# Substitutions in a nanobody against a fungal acyl carrier protein

The target was a fungal acyl carrier protein: MFRLALRAAPRYVRPVAVPRAMAVRAYSAASLTKEDVTSRVLDVLKSFEKVDASKLAPTSEFTADLGLDSLDAVEVVMAIEEEFAIEIPDAEADAIDSVDKAIEYVIKTPEAH

The starting binder was this nanobody, numbered sequentially along its chain: EVQLLESGGGEVQPGGSLRLSCAASGFTFSSAFMSWYRQAPGKQREWVSTILPGGRTVYAESVKGRFTISRDNAKNTLYLQMSSLRAEDTAVYYCAKLKGSRPGRRSEDNFYWGQGTLVTVKP

Modelled complex:
């Protein structure tokens, strides 16, 4: 049987070579990629009958580009809340008037998944 | 069972005002999305206004600045204050309660409906 000497080689690099920062990052809130969030937000918008898919882009404005009225915008934001399992306060929901603003909000929201 | 009973309709002159009421029962009123819709003769039912559980209100462009939706949670009553009425506002007005707690597409199947109350704006 081996006898372990405490004077073992100083080059003894254990599996602790995984930096704590990397381990912490692995266990922290999952980072949604912009690509994944964009795809999922666009899919939410496509589910609305009023939305013409040919006019739908990451830069589309709800009213000007997609023809959505104020109730449609409320429903879109609420569908985004459901898709990503988040709650958007009314004041912030009022400011989400385009696809890219919705994407930006989701990306910046830690609990989104 | 969800019940919605509208009242307050009638005849009014152009520029006049009316207040519609909708008495609600059979659900937790304060947590419901409540809406007004209207249907003019020969036309499809159209959205007028919605009030969210938190009190946020939204309006169809054609009624903004003239109509005010409100709710009294103590009385389980939804209101629509209409002012500056025009001939094109003539319609049967319906109270509507969204089924479930989750927004959906605007399909008539997603709502419970009242019986309607007629508003006539006469010249």
């Amino acid at each position: 049987m081996f006898r372990l000497a405490l004077r073992a080689a100083p080059r003894y690099v254990r599996p602790v070579a995984v930096p704590r920062a990397m381990a912490v990052r692995a266990y922290s809130a999952a980072s949604l990629t912009k690509e994944d969030v964009t795809s999922r937000v666009l899919d939410v918008l496509k589910s609305f009958e009023k939305v013409d898919a040919s006019k739908l882009a990451p830069t589309s404005e709800f009213t000007a580009d997609l023809g959505l009225d104020s109730l449609d915008a409320v429903e879109v934001v609420m569908a985004i809340e459901e898709e990503f399992a988040i709650e958007i306060p009314d004041a912030e929901a009022d400011a989400i008037d385009s696809v890219d603003k919705a994407i930006e909000y989701v990306i910046k929201t830690p609990e989104a998944h | 069972e969800v019940q919605l009973l509208e009242s307050g309709g009638g005849e009014v002159q152009p520029g006049g005002s009316l207040r519609l009421s909708c008495a609600a029962s059979g659900f937790t009123f304060s947590s419901a999305f409540m809406s007004w819709y209207r249907q003019a003769p020969g036309k499809q039912r159209e959205w007028v206004s919605t009030i969210l559980p938190g009190g946020r209100t939204v309006y169809a462009e054609s009624v903004k600045g003239r109509f005010t939706i409100s709710r009294d949670n103590a009385k389980n009553t939804l209101y629509l204050q209409m002012s500056s009425l025009r001939a094109e506002d003539t319609a049967v007005y319906y109270c509507a309660k969204l089924k479930g707690s989750r927004p959906g597409r605007r399909s008539e199947d997603n709502f419970y409906w009242g019986q309607g109350t007629l508003v006539t704006v006469k010249p």

All structures and binding outcomes here came from computation, not measurement.

## Step 1: L98R

We began in the binder's CDR3 loop with L98R, replacing a leucine that had no lasting contact with the target. The variant ranked far better than the start and became the current lead. R98 formed a salt bridge with target E75, so the likely gain came from giving that acid a positive partner, although contacts elsewhere also rearranged.

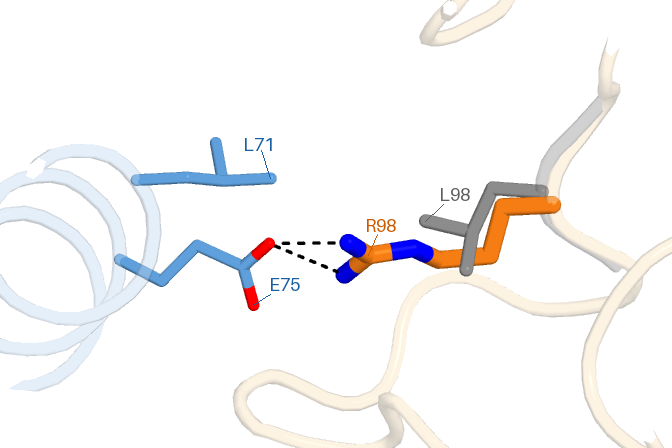
L98R beside target L71 and E75, with the old binder laid onto the new pose, the old side chain gray, the new one orange and target residues blue. Dashes in these pictures mark polar contacts in a single prediction; only those that persist from model to model count as bonds in the text.

## Step 2: F29V and R56K

Next came F29V in CDR1 and R56K in CDR2. F29 had no regular partner on the target, while R56 lay against target V74 and formed salt bridges with D90 and D94. This design was expected to be a stronger binder, and both substitutions joined L98R in the current lead. V29 stayed out of the interface, and K56 kept V74 and D90 but lost D94. Binder F33 gained contact with target E75. These contacts did not readily explain the improvement, and neither substitution could be credited alone.

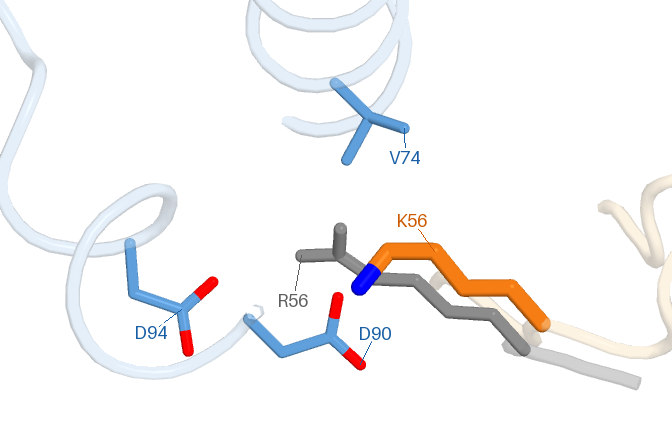
R56K with target V74, D90 and D94.

## Step 3: K56W

K56W put a tryptophan where the lysine had touched target V74 and paired with D90. It ranked worse than the current lead and was dropped. The ring rested against target V74 and M78, but that nonpolar contact apparently did not repay the lost salt bridge.

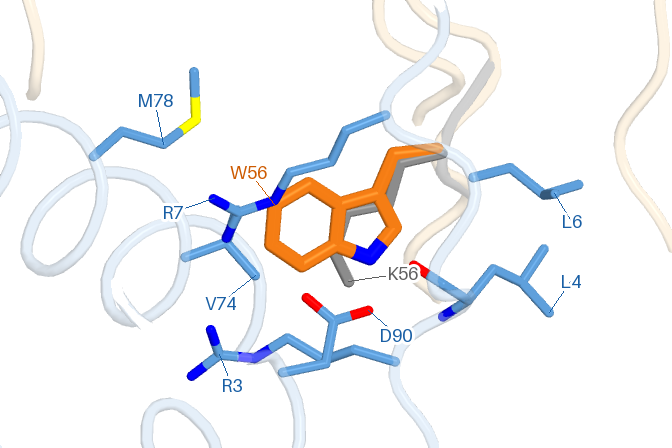
K56W near target V74, M78 and D90, with the old binder laid onto the new pose.

## Step 4: F33S and R106V

Here F33S in CDR1 accompanied R106V in CDR3. F33 had leaned on target E75. R106 had formed salt bridges with target D69 and D72, touched L71 and made a backbone hydrogen bond to E49, all while sitting near the like-charged K50. The pair ranked far worse and was discarded. No reliable bound arrangement emerged, so we had no new contacts to inspect and could not divide the blame.

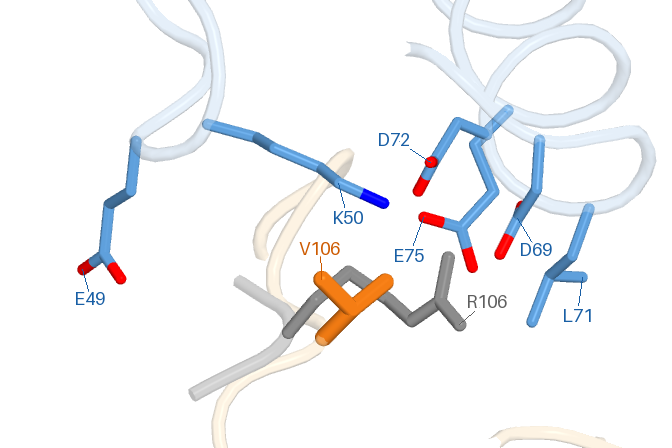
R106V with target E49, D69, L71 and D72.

## Step 5: R105N

What about the neighboring arginine? R105N replaced a CDR3 side chain that lay along target E49 and paired with its charge. A much weaker binder was expected, so the lead kept R105. The asparagine found no lasting partner, and binder G104 and R106 lost their backbone hydrogen bonds to E49. The arginine had probably helped hold that whole stretch of loop against the target.

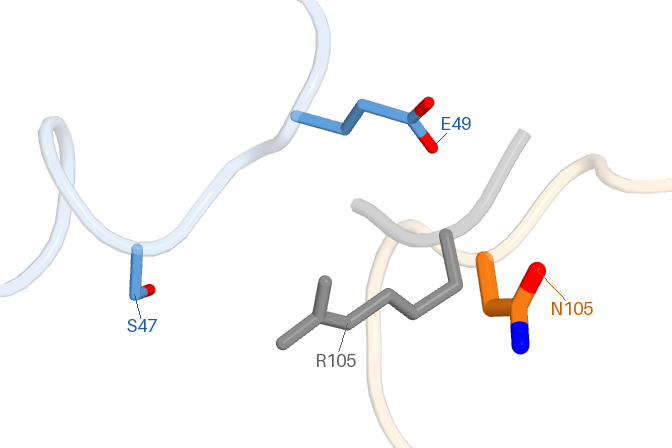
R105N beside target S47 and E49.

## Step 6: R102Y and P103I

Still in CDR3, R102Y came with P103I. R102 had only grazed target E75, while P103 nestled against F48 and A79. The result ranked worse, and neither substitution was kept. Y102 made no persistent contact, whereas I103 reached target F48, E75, M78 and A79. Broader contact was evidently not enough. Losing proline's rigidity or arginine's charge might have mattered, but the contacts did not settle it.

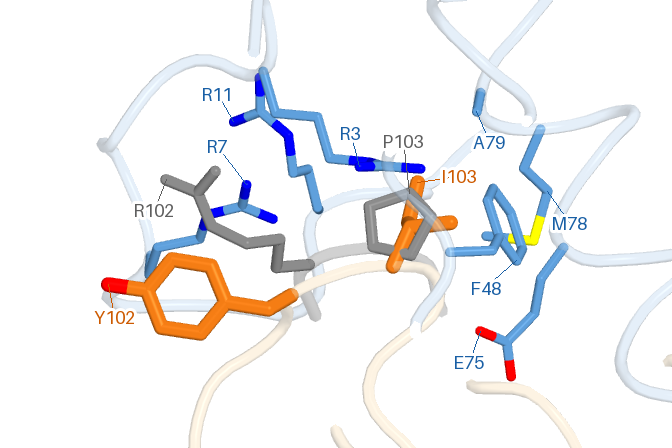
R102Y and P103I near target F48, E75, M78 and A79, with the old binder laid onto the new pose.

## Step 7: R98K

R98K exchanged the arginine paired with target E75 for a lysine. The ranking was essentially unchanged, and the lead retained R98. Lysine made the same salt bridge, suggesting that positive charge mattered more here than the shape of the group carrying it.

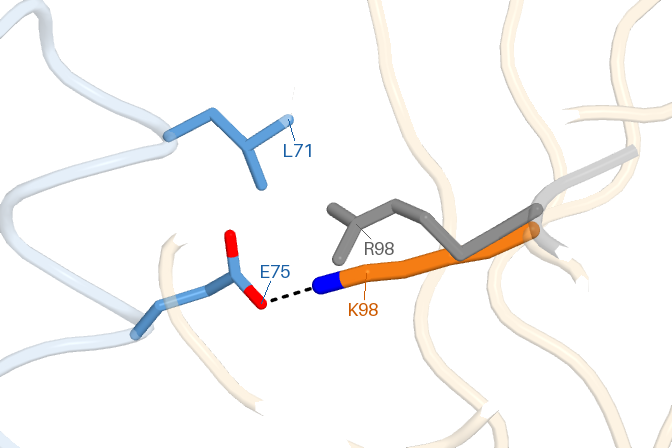
R98K with target L71 and E75.

## Step 8: G104N and R105H

This step combined G104N and R105H in CDR3. The glycine's backbone had hydrogen-bonded to target E75 and to the backbone of E49, the acid paired with R105. The variant was expected to be a far weaker binder and was set aside. N104 kept only the E75 bond, H105 merely brushed E75, and binder K56 lost target V74 and D90. Letting go of E49 was a plausible cause, though either substitution could have been responsible.

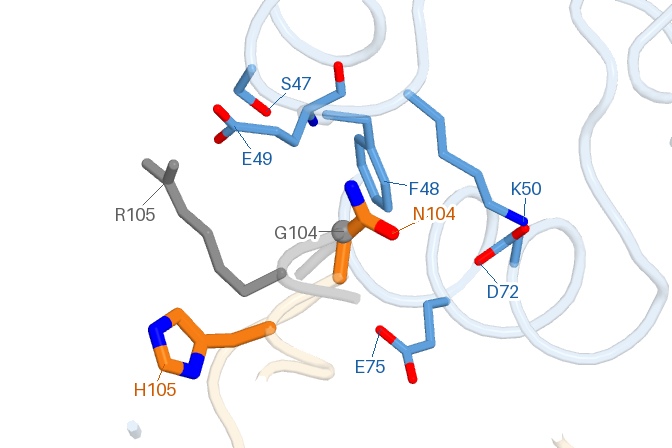
G104N and R105H with target F48, E49 and E75.

## Step 9: V58H and Y59S

Over in CDR2, V58H arrived with Y59S. V58 had fitted against target S70, L71 and V74, while Y59 only skimmed S70. Together they ranked far worse, leaving the lead unchanged. H58 retained just V74, and S59 had no stable contact. A polar ring may have suited this largely nonpolar patch less well than a compact valine, but the tyrosine's loss could also have contributed.

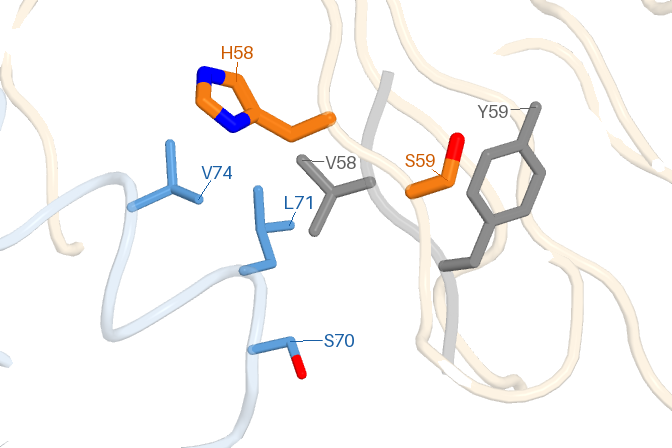
V58H and Y59S beside target S70, L71 and V74.

## Step 10: K56N and R102Y

K56N replaced the lysine that met target V74 and D90, and R102Y replaced the arginine at the fringe of E75. The expectation was a weaker binder, so neither went forward. N56 hardly reached D90, and Y102 stayed marginal at E75. The lost salt bridge echoed K56W, although R102Y was never tested alone and may have shared the cost.

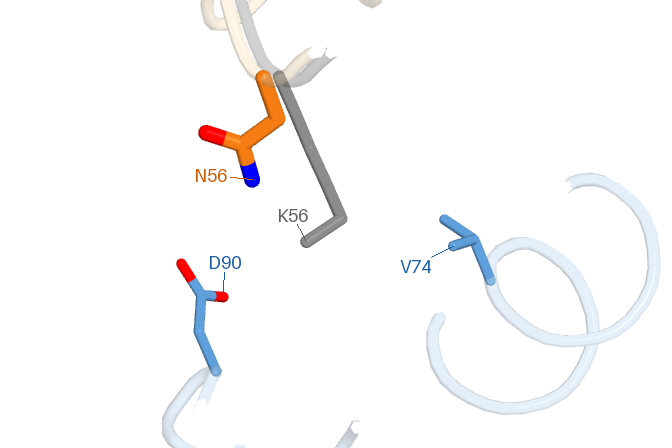
K56N with target V74 and D90.

## Step 11: R105L and R106Y

R105L and R106Y changed adjacent arginines, the first paired with target E49 and the second with D69 and D72. This combination ranked far worse than the current lead and was dropped. L105 still touched E49. Y106 lay against target F48, K50 and D72, hydrogen-bonded to D72 and kept the backbone bond to E49. But the arginines' salt bridges were gone, as was binder K56's, and neutral contacts seemed a poor replacement.

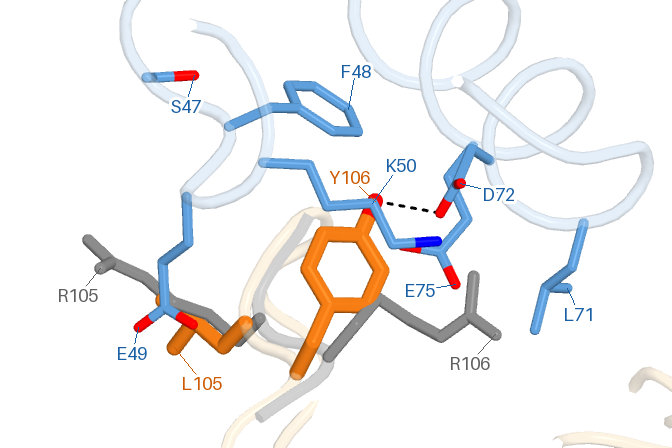
R105L and R106Y with target F48, E49, K50 and D72.

## Step 12: F33Y

F33Y added a hydroxyl to the CDR1 ring resting on target E75. The variant ranked about level with the lead, which kept F33. Tyrosine preserved the contact, and binder P103 also reached E75. The hydroxyl appeared to be tolerated without adding much.

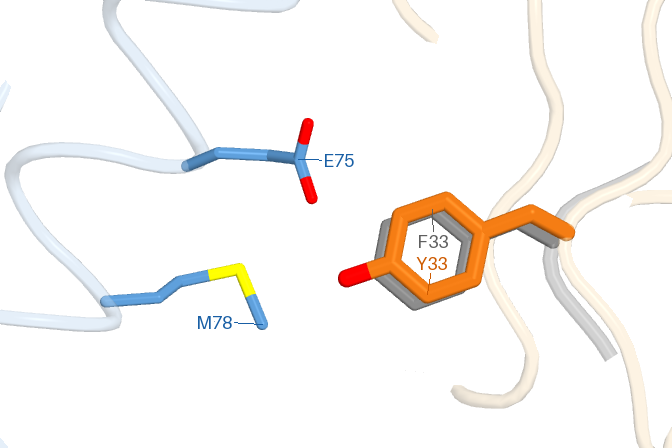
F33Y beside target E75 and M78.

## Step 13: T50I and R106P

Then came T50I in CDR2 with R106P. Both old residues had touched target L71, and R106 also engaged E49, D69 and D72. The design ranked far worse and was not kept. Its position on the target could not be predicted with confidence. Proline removed a charge and may have distorted the loop, but the effect of T50I remained unknown.

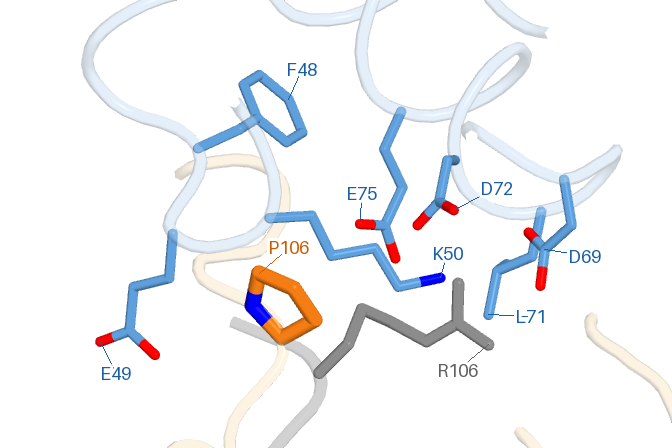
R106P with target E49, D69, L71 and D72.

## Step 14: R106H

R106H changed only the arginine that paired with target D69 and D72. On its own, it was expected to give a far weaker binder, so R106 stayed. Histidine preserved the L71 contact and the backbone bond to E49, and it hydrogen-bonded to target D72 and E75. The salt bridges vanished, however, and binder K56, R105 and S107 also lost interactions. A shorter, mostly neutral side chain probably could not anchor the loop between those aspartates.

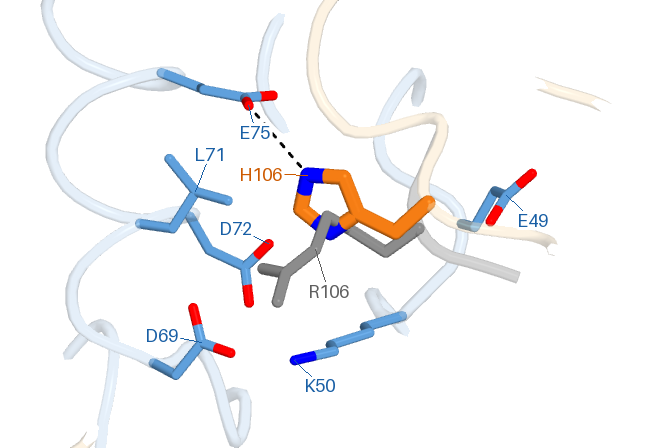
R106H with target E49, D69, L71, D72 and E75.

## Step 15: R98Y and R106D

R98Y and R106D replaced the arginines facing target E75 and the D69 and D72 pair, respectively. The variant ranked far worse, and the lead stood. No dependable model of the complex emerged. Removing one positive charge and reversing another beside acidic residues offered a likely explanation, though their shares could not be separated.

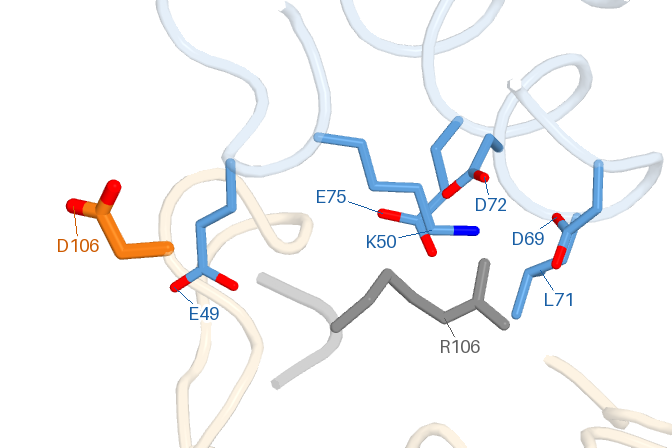
R106D near target D69, L71 and D72, with the variant laid onto the earlier design's pose.

## Step 16: R98P

R98P put proline in place of the arginine paired with target E75. A far weaker binder was expected, and the substitution was discarded. P98 had no lasting target contact, and the nanobody shifted. Binder R102 now paired with target E82, while F33, L52 and K56 lost their contacts with target E75, M78 and V74, respectively. The missing charge and proline's constrained backbone may both have contributed.

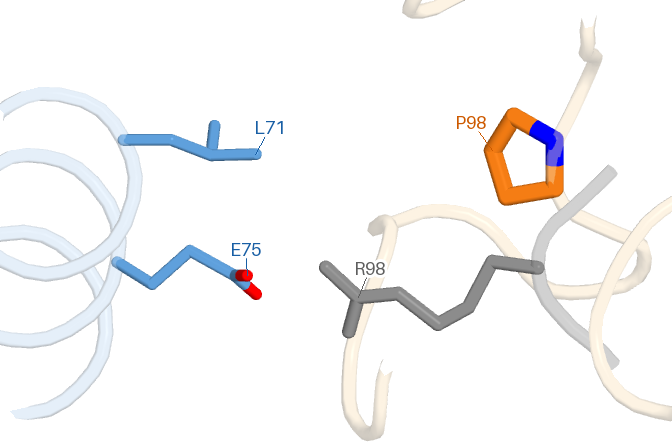
R98P with target L71 and E75.

## The resulting design

The overall best came from step 2, carried F29V, R56K and L98R, and ranked far better than the start, with a confidently predicted interface.

Its sequence was: EVQLLESGGGEVQPGGSLRLSCAASGFTVSSAFMSWYRQAPGKQREWVSTILPGGKTVYAESVKGRFTISRDNAKNTLYLQMSSLRAEDTAVYYCAKRKGSRPGRRSEDNFYWGQGTLVTVKP

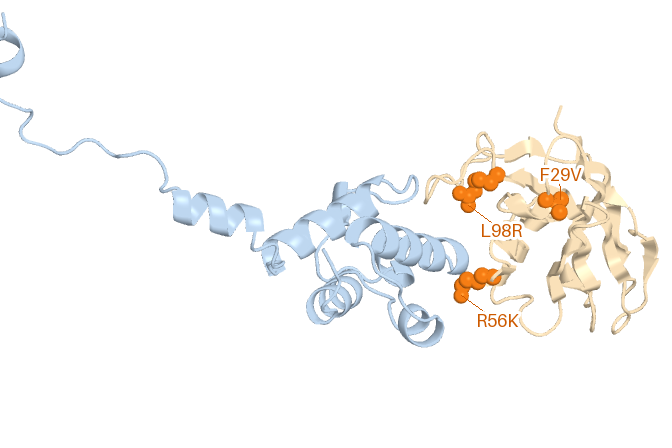
The whole final complex, with the target pale blue, the binder pale orange and the side chains from F29V, R56K and L98R as orange spheres.

## What this target wanted from a binder

Above all, the predictions favored positive side chains facing the target's acids. That meant arginine or lysine at binder position 98 for E75, arginine at 105 for E49, arginine at 106 for D69 and D72, and a positive residue at 56, lysine in the best design, for D90. Binder G104, R106, S107 and N110 added hydrogen bonds to target E49.

Alongside those charges, the favored design set binder W47, T50 and V58 around target L71, L52 against M78, and P103 against F48 and A79. Either phenylalanine or tyrosine served at binder position 33. The case for keeping V58, P103 and G104 was less certain, since each was changed only in a pair.

The predictions argued against neutralizing the salt-bridging residues, putting proline at 98, or trading a charge pair for more nonpolar contact. In these models, touching more of the target did not make up for leaving its key acids unpaired.